The target is the DUF1413 domain-containing protein from Rhodobacterales, with this sequence: MTSADRIPIEAALEVRPPGEFRLPELLSDWDGRPIGEKVRLGNAFLREVRKGAFAGIRDAGRKAASGHLYCKES

The starting antibody Fv has a heavy chain (HC) and a light chain (LC), each numbered sequentially: VH: EVQLVESGGGLVQPGGSLRLSCAASGFTFSSYRMSWVRQAPGKGLEWVSVIYTEGDTIYADSVKGRFTISRHNSKNTLYLQMNSLRAEDTAVYYCARGLHYKSVWGQGTTVTVSS VL: DIVMTQSPSFLSASVGDRVTITCRASQGSNNRLAWYQQKPGKAPKLLIYAVSYLQSGVPSRFSGSGSGTEFTLTISSLQPEDFATYYCQQLDNNLRYTFGQGTKLEIK

The predicted pose of the binder on its target:
């Protein structure tokens, strides 16, 4: 995961409320990204979350139709 | 218990340098963004800088080019190297974990820049 | 840079009063706004994050509201321990933090 993506992701994770979310919610420019970039970033973010890279952020253990679910803990 | 303890403040002449340290305990230091925030005597809070978990940094315009934030994750320590100090840098300097969610602050260390 | 302007800058009120402090941002930041309390000689303490979410351990008499560029902190029944200076704080679209100038609340 590049610094250009990690910086806005870390900032968004800090300021969002607790609860479930999907990666697109963390990036305001998501819809404009190429599909190959979306896939690579989705896989990279999942790996980082599973390594514990982001405090209070965990894999929710399931997928919705629109992608993998994560949880920000209270 | 989450704790942050600042040190390294003191009296310094204009143009001088000083390095602040912040010792962190009670949490996984490497997983949090860390900030410095300062407060001049009788004034409000001013954000100085933030360092991200992988070392990326952002600075307030008032200190950019003069101050350097850094971290040593295996020592659980945050640093602020302050160069070319000016009278307007006189303040209590706080170390903070986050700034928007589950924020934790130290008690501050005082920097006085005076002839 | 974003300017955060609090109103009023100074407020005197009695125990039991409802108190409202406002914060106006020069530009919106997608509701990335927090409220802090600072007592004399102490570090600031987070009260409210994400506009309206109460930080754990903060009394329920504190609440936050607003959107876009205008936000409020409300204390529903002022207590003696609420004497402090209050700051709003925003994470802006350039990922910089900005504090308001502060509101000093004194108890009559």
């Amino acid at each position: 995961m590049t610094s250009a993506d990690r910086i806005p992701i870390e900032a968004a994770l800090e300021v969002r409320p607790p609860g479930e979310f999907r990666l697109p919610e963390l990036l305001s420019d998501w819809d404009g990204r190429p599909i190959g970039e979306k896939v690579r970033l989705g896989n990279a973010f999942l790996r980082e979350v599973r390594k514990g890279a982001f405090a209070g952020i965990r894999d929710a253990g399931r997928k919705a139709a629109s992608g993998h679910l994560y949880c920000k803990e209270s | 218990e989450v704790q942050l303890v600042e040190s390294g403040g003191g009296l310094v002449q204009p143009g001088g340098s000083l390095r602040l340290s912040c010792a962190a305990s009670g949490f996984t230091f490497s997983s949090y963004r860390m900030s410095w925030v300062r407060q001049a005597p009788g004034k409000g809070l001013e954000w100085v800088s933030v360092i991200y978990t992988e070392g990326d940094t952002i600075y307030a315009d008032s200190v950019k080019g003069r101050f350097t934030i850094s971290r040593h994750n295996s020592k659980n320590t945050l640093y602020l190297q302050m160069n070319s100090l000016r009278a307007e840098d006189t303040a209590v300097y706080y170390c903070a974990r986050g700034l928007h969610y589950k924020s934790v602050w130290g008690q501050g260390t005082t920097v006085t820049v005076s002839s | 840079d974003i300017v955060m302007t609090q109103s009023p800058s100074f407020l005197s009120a009695s125990v039991g009063d409802r108190v409202t402090i406002t914060c106006r941002a020069s530009q919106g930041s997608n509701n990335r706004l927090a409220w802090y309390q600072q007592k004399p000689g102490k570090a600031p303490k987070l009260l409210i994050y994400a506009v309206s979410y109460l930080q754990s351990g903060v009394p329920s008499r504190f609440s936050g509201s607003g959107s876009g560029t205008e936000f409020t902190l409300t204390i529903s029944s002022l207590q003696p321990e609420d004497f402090a200076t209050y700051y709003c704080q925003q994470l802006d679209n350039n990922l910089r933090y900005t504090f308001g100038q502060g509101t000093k609340l004194e108890i009559k």

All structures and outcomes here come from computational prediction, not from measurement.

What happens when HC T53I+G98P is combined with LC L91V+Y97W? HC T53 hydrogen-bonds to target R6 and E10, HC G98 grazes target E14, LC L91 rests on target V15, and LC Y97 hydrogen-bonds to E14. The variant ranks far worse than the parent sequence, meaning the best design so far, which here is the starting one. No reliable binding arrangement emerges. Lost hydrogen bonds or a proline-constrained loop could be responsible, but the four substitutions cannot be separated.

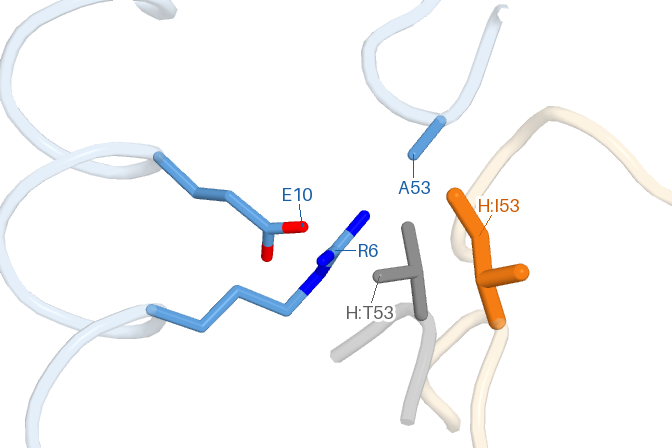
HC T53I is shown with target R6, E10 and A53, with the old side chain gray, the new one orange and target residues blue. These views use one predicted model apiece and draw its polar contacts as dashes; the text counts only contacts that most of the models share.

What about HC G98R alone, at the glycine that just brushes target E14? Computed binding goes down. The arginine lies against E14 and hydrogen-bonds to the backbone of target A55, while HC S31 loses its packing there. It forms no salt bridge, and may be a poor partner for HC R33, which already supplies a positive charge at E14.

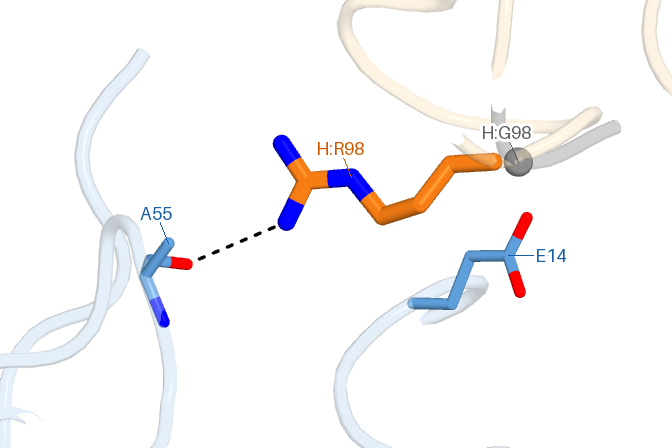
HC G98R is shown with target E14 and A55.

How does HC D56L fare, given that the aspartate hydrogen-bonds to target S3 and leans on I7? It is a poorer predicted binder. Leucine keeps the I7 contact but cannot make the hydrogen bond, and HC S31 and R33 lose some packing. The polar contact with S3 is probably worth having.

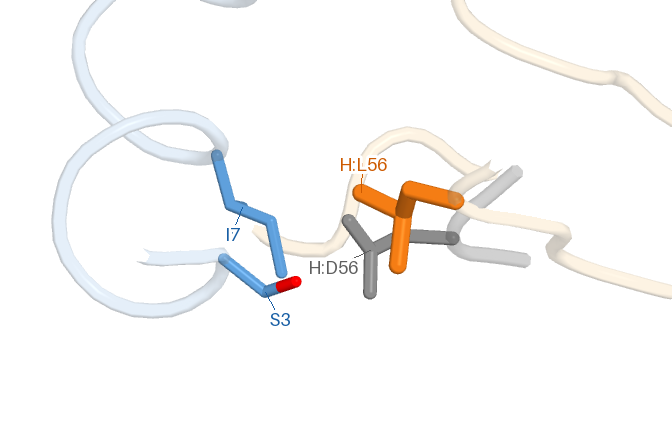
HC D56L is shown with target S3 and I7.

Where does HC Y32K+Y52S+E54S with LC L95F land? HC Y32 touches target A55, HC Y52 covers I7 and E10, HC E54 forms a salt bridge with R6, and LC L95 meets I7. The set is predicted to be harmless but no improvement, so the parent sequence stays. HC K32 still reaches A55, HC S52 hardly meets E10, HC S54 touches R6 without a salt bridge, and LC F95 adds target P8. Either the lost contacts matter little or gains offset them.

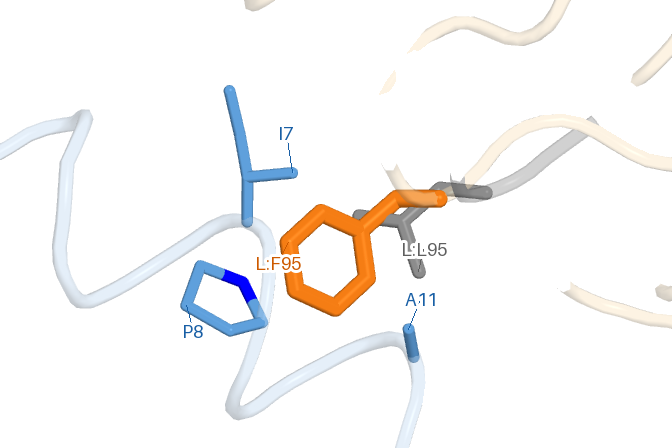
LC L95F is shown with target I7, P8 and A11.

What follows from HC S31M+R33M+D56K+H100L? S31 hydrogen-bonds to the backbone of target G52, R33 forms a salt bridge with target E14, D56 bonds to target S3, and H100 contacts target E14 and V15. Computed binding drops sharply. The antibody shifts, with HC M31 now against target K51 and A53, HC M33 scarcely reaching E10 and E14, and HC Y52 and T53 losing contacts with E10. Removing several polar anchors together likely unseats it.

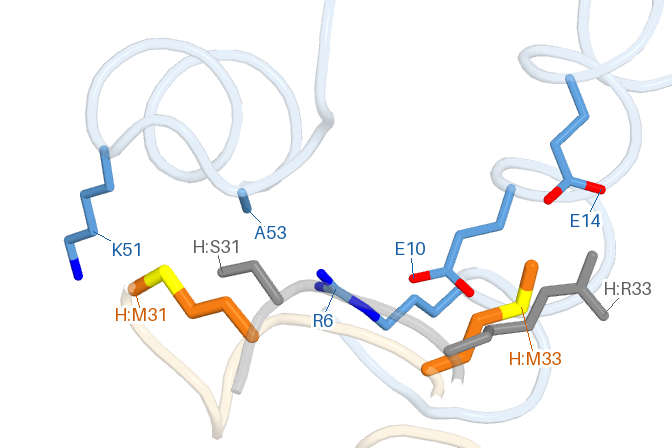
HC S31M and R33M are shown with target R6, E10, E14, K51 and A53, with the old binder laid onto the new pose.

And HC S31P+Y32F+D56S+Y101R? S31 and Y32 lie on target A55, D56 contacts target S3 and I7, and Y101 lies against target E14 and K72 while bonding to the backbone of E73. This combination is computed to be strongly unfavorable. Its placement is too uncertain to read contacts from, although an arginine near target K72 could bring charge repulsion.

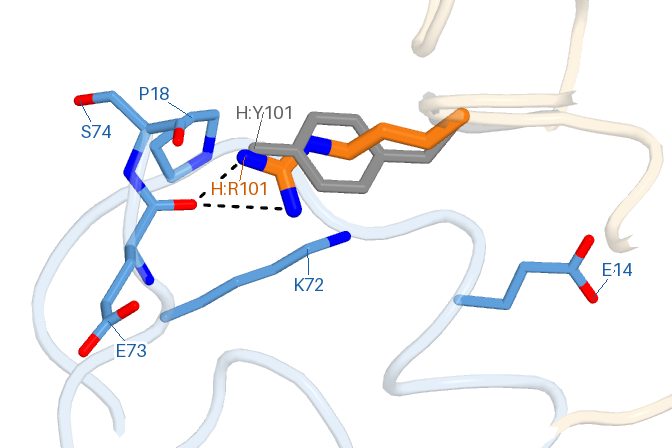
HC Y101R is shown with target E14, P18, K72, E73 and S74.

What does HC R33Y+Y52S+Y101S with LC Y97K do? All four original residues touch the target helix carrying I7, E10 and E14, with HC R33 and LC Y97 bonding to the E14 side chain. The variant ranks worse. HC Y33 bonds to E10, and HC S101 to target K72 and the E14 backbone, but HC S52 and LC K97 find no lasting contact. Giving up both bonds to the E14 carboxylate is a plausible cost.

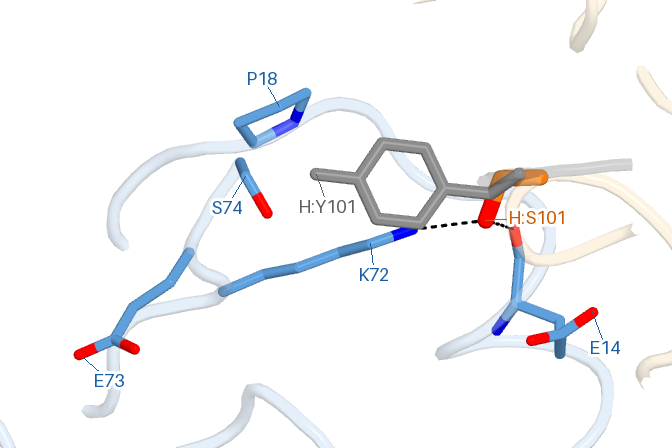
HC Y101S is shown with target E14, P18, K72, E73 and S74.

What if HC E54R reverses the charge of the glutamate that pairs with target R6? The substitution is predicted to be helpful, and the variant becomes the parent sequence. Arginine still packs against R6, despite the like charge, and forms a salt bridge with target E48. Its long side chain apparently reaches a partner that more than repays the repulsion.

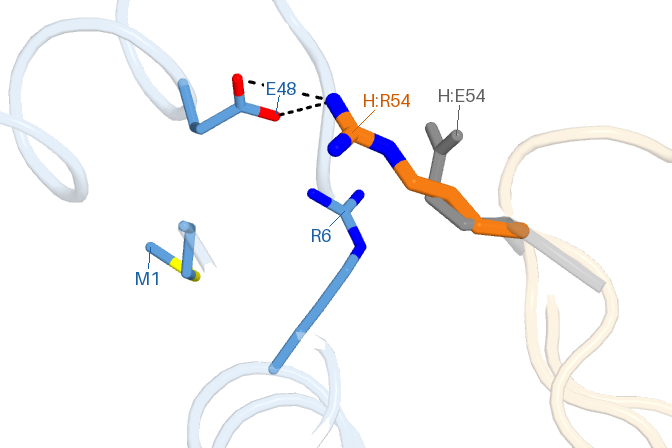
HC E54R is shown with target M1, R6 and E48.

How does HC L99M+Y101N with LC L91S+L95I compare? In the new parent sequence, HC L99 bonds through its backbone to target E14, HC Y101 rests on P18 and K72, LC L91 skims A11 and V15, and LC L95 covers I7 and P8. This is a much poorer predicted binder. HC M99 keeps the backbone bond and HC N101 bonds to K72, but the packing on P18 by position 101 and on P8 by position 95 is gone. Thinner nonpolar contact may contribute, though it hardly explains so large a fall.

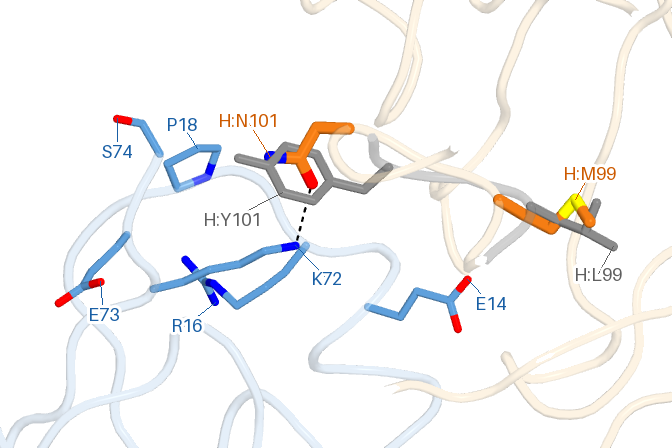
HC Y101N and L99M are shown with target E14, R16, P18, K72, E73 and S74.

What comes of HC S31N+R33Q+G98R+Y101D? S31 touches target A55, R33 pairs with target E14, G98 lies at the edge of E14, and Y101 sits on target P18 and K72. Computed binding goes up, and all four substitutions enter the parent sequence. HC N31 bonds to the backbone of target G52, HC Q33 bonds to E14, and HC R98 packs against it. HC D101 makes a salt bridge with K72 and a backbone-to-backbone bond with E14.

No single substitution can take the credit. HC G98R was unfavorable alone in an earlier background, so perhaps it fits once position 33 is neutral, or perhaps the others outweigh its cost.

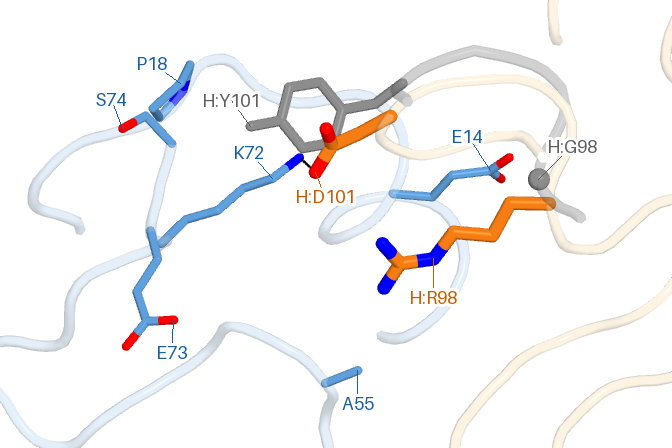
HC Y101D and G98R are shown with target E14, P18, A55, K72, E73 and S74.

Does HC Y32F matter, when the tyrosine rests on target A55? It is predicted to be harmless, with no gain to carry forward. Phenylalanine makes the same contact, suggesting that the hydroxyl adds little.

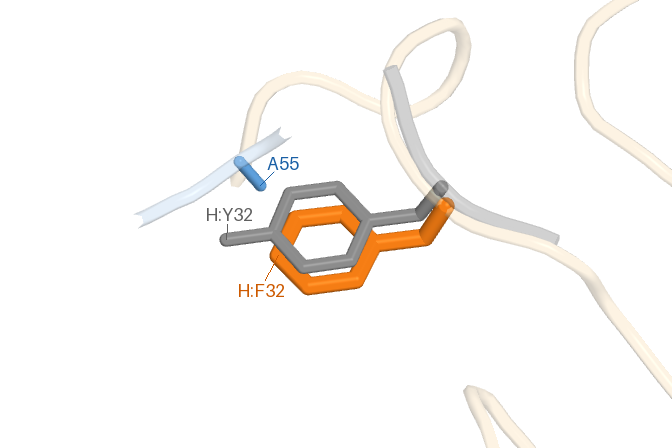
HC Y32F is shown with target A55.

What about HC R54W, at the arginine that lies along target R6 and pairs with E48? It ranks far worse. Tryptophan bonds to target S3 and spreads over R6, I7 and E10, but the salt bridge disappears and HC T53 loses its hold on E10. The bulky ring seems to gain its contacts at its neighbor's expense.

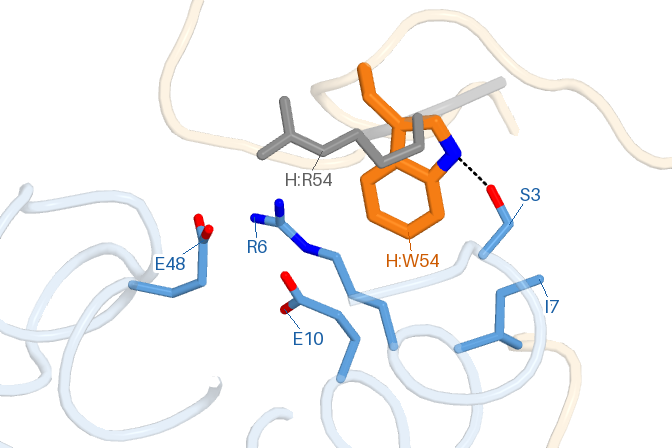
HC R54W is shown with target S3, R6, I7, E10 and E48.

What is the effect of HC T53S, where threonine packs against target E10 and bonds to it through both backbone and side chain? Computed binding is essentially unchanged, and threonine stays. Serine loses the packing but keeps both hydrogen bonds, which therefore seem more important than the methyl group.

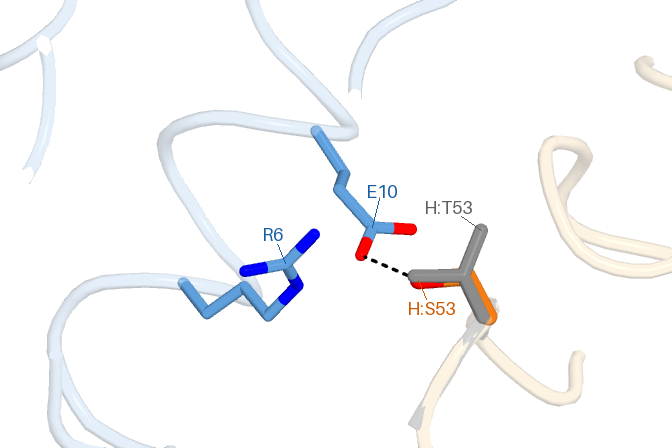
HC T53S is shown with target R6 and E10.

How about HC Y52F+T53P with LC Y53W+L95N? HC Y52 covers target I7 and E10, HC T53 bonds to E10, LC Y53 lies on P17 and P18, and LC L95 touches I7 and A11. The set is computed to be unfavorable. Both new aromatic rings keep the old contacts, while LC N95 loses A11. HC P53, with neither a backbone NH nor a hydroxyl, cannot donate hydrogen bonds to E10, making it a likely but unproven cause.

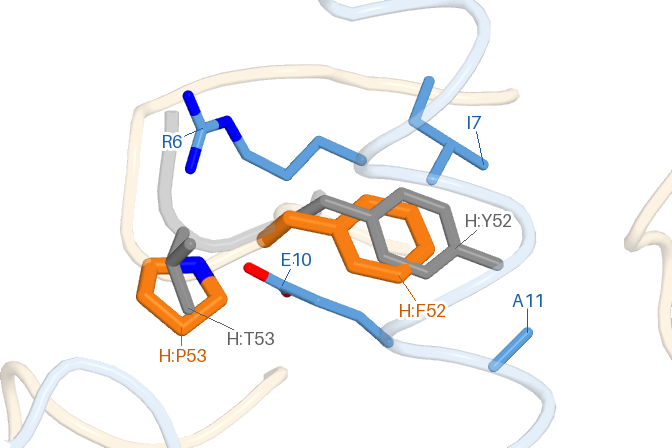
HC Y52F and T53P are shown with target R6, I7, E10 and A11.

Where does HC Y52N+R54D+L99N+D101E lead? Y52 rests on target I7 and E10, L99 bonds through its backbone to target E14, and R54 and D101 pair with target E48 and K72, respectively. The prediction is that this is very harmful. No dependable pose is found, so the cause is uncertain, though aspartate at HC 54 would be unable to pair with E48.

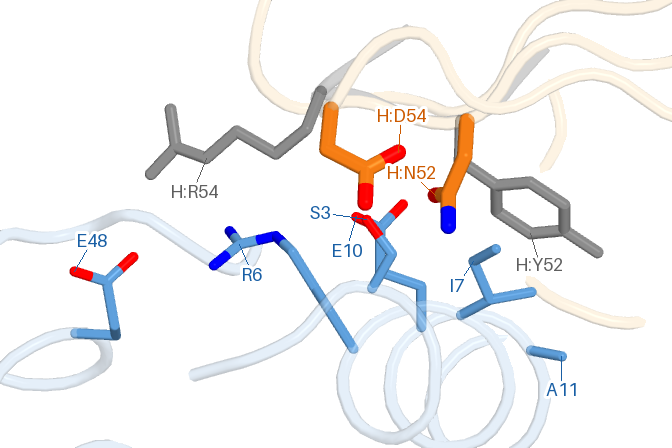
HC Y52N and R54D are shown with target S3, R6, I7, E10, A11 and E48, with the variant laid onto the earlier design's pose.

Does LC L95I make a difference, with the leucine sitting on target I7 and A11? The variant is a poorer predicted binder. Isoleucine keeps both contacts and adds target P8, so the contacts do not explain the decline. Branching close to the backbone might suit this loop less well.

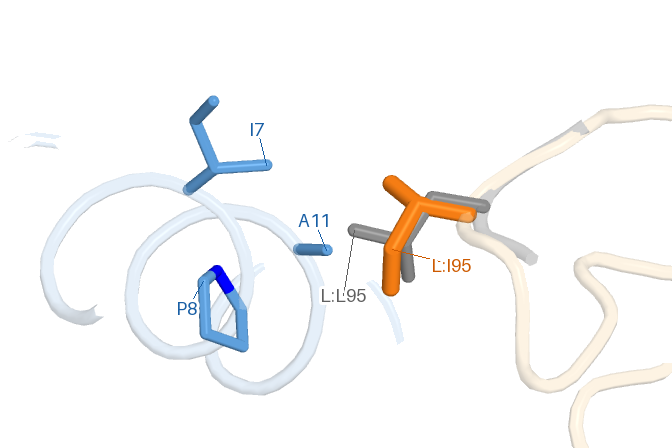
LC L95I is shown with target I7, P8 and A11.

And LC L95F, replacing that same leucine on target I7 and A11? It ranks about level with the parent sequence, which is kept. Phenylalanine touches the same target residues as isoleucine did, including P8. Shape therefore seems to matter more here than reaching an extra residue.

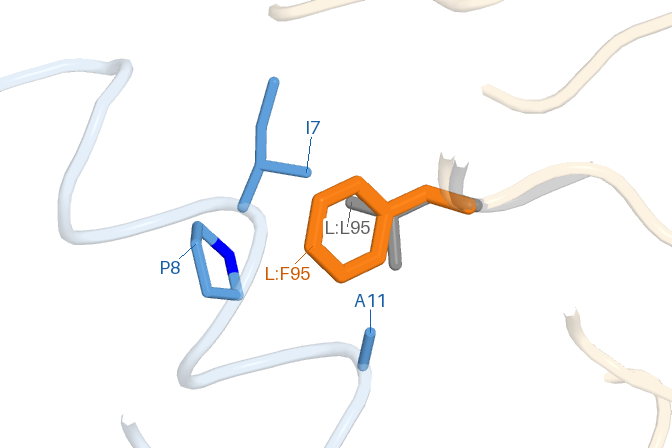
LC L95F is shown with target I7, P8 and A11.

What happens with HC N31S+Q33L+R98G and LC Q55H? HC N31 bonds to the backbone of target G52, HC Q33 bonds to E14, HC R98 packs on E14, and LC Q55 has no regular target contact. Computed binding goes down. HC S31 and G98 only skim the target, HC L33 touches E14 without bonding, and LC H55 remains out of contact. HC H100 and D101 also lose their backbone bonds to E14. A new salt bridge from HC K102 to E14 apparently cannot make up for the disrupted network.

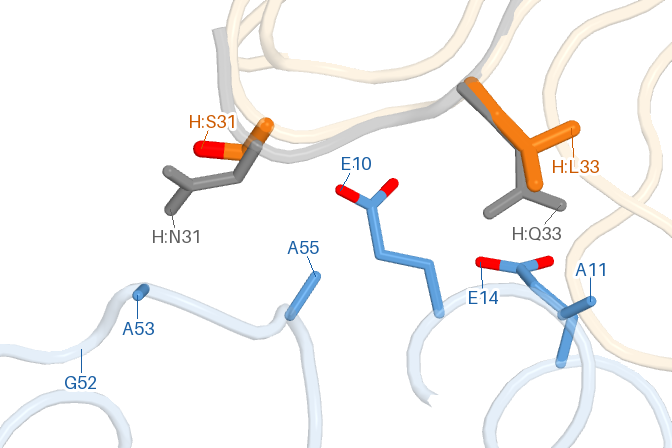
HC Q33L and N31S are shown with target E10, A11, E14, G52, A53 and A55.

The best design overall carries HC S31N+R33Q+E54R+G98R+Y101D with an unchanged LC. It ranks far better than the start and has a confidently predicted interface: VH: EVQLVESGGGLVQPGGSLRLSCAASGFTFSNYQMSWVRQAPGKGLEWVSVIYTRGDTIYADSVKGRFTISRHNSKNTLYLQMNSLRAEDTAVYYCARRLHDKSVWGQGTTVTVSS VL: DIVMTQSPSFLSASVGDRVTITCRASQGSNNRLAWYQQKPGKAPKLLIYAVSYLQSGVPSRFSGSGSGTEFTLTISSLQPEDFATYYCQQLDNNLRYTFGQGTKLEIK

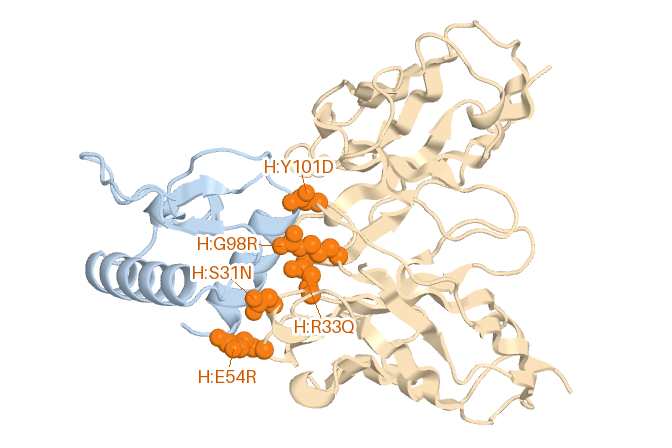
The whole final complex is shown with the target pale blue, the binder pale orange and the side chains that differ from the start as orange spheres.

So what does this target want? The predictions favor hydrogen bonds to its helical glutamates: threonine or serine at HC 53 for E10, and a network around E14 from HC Q33, LC Y97 and the backbone of HC 99 to 101. On the flanks, they favor arginine at HC 54 for target E48 and aspartate over leucine at HC 56 for target S3. Aspartate at HC 101, facing target K72, is favored as part of a set with HC N31, Q33 and R98.

Nonpolar contacts complete the modelled interface, with leucine or phenylalanine at LC 95 on target I7 and A11, tyrosine or phenylalanine at HC 32 on target A55, LC L91 on target V15, and LC Y53 on target P17 and P18. The predictions argue against tryptophan at HC 54, isoleucine at LC 95, adding HC R98 alone while R33 remains, and trading the bonds to E10 and E14 for nonpolar packing.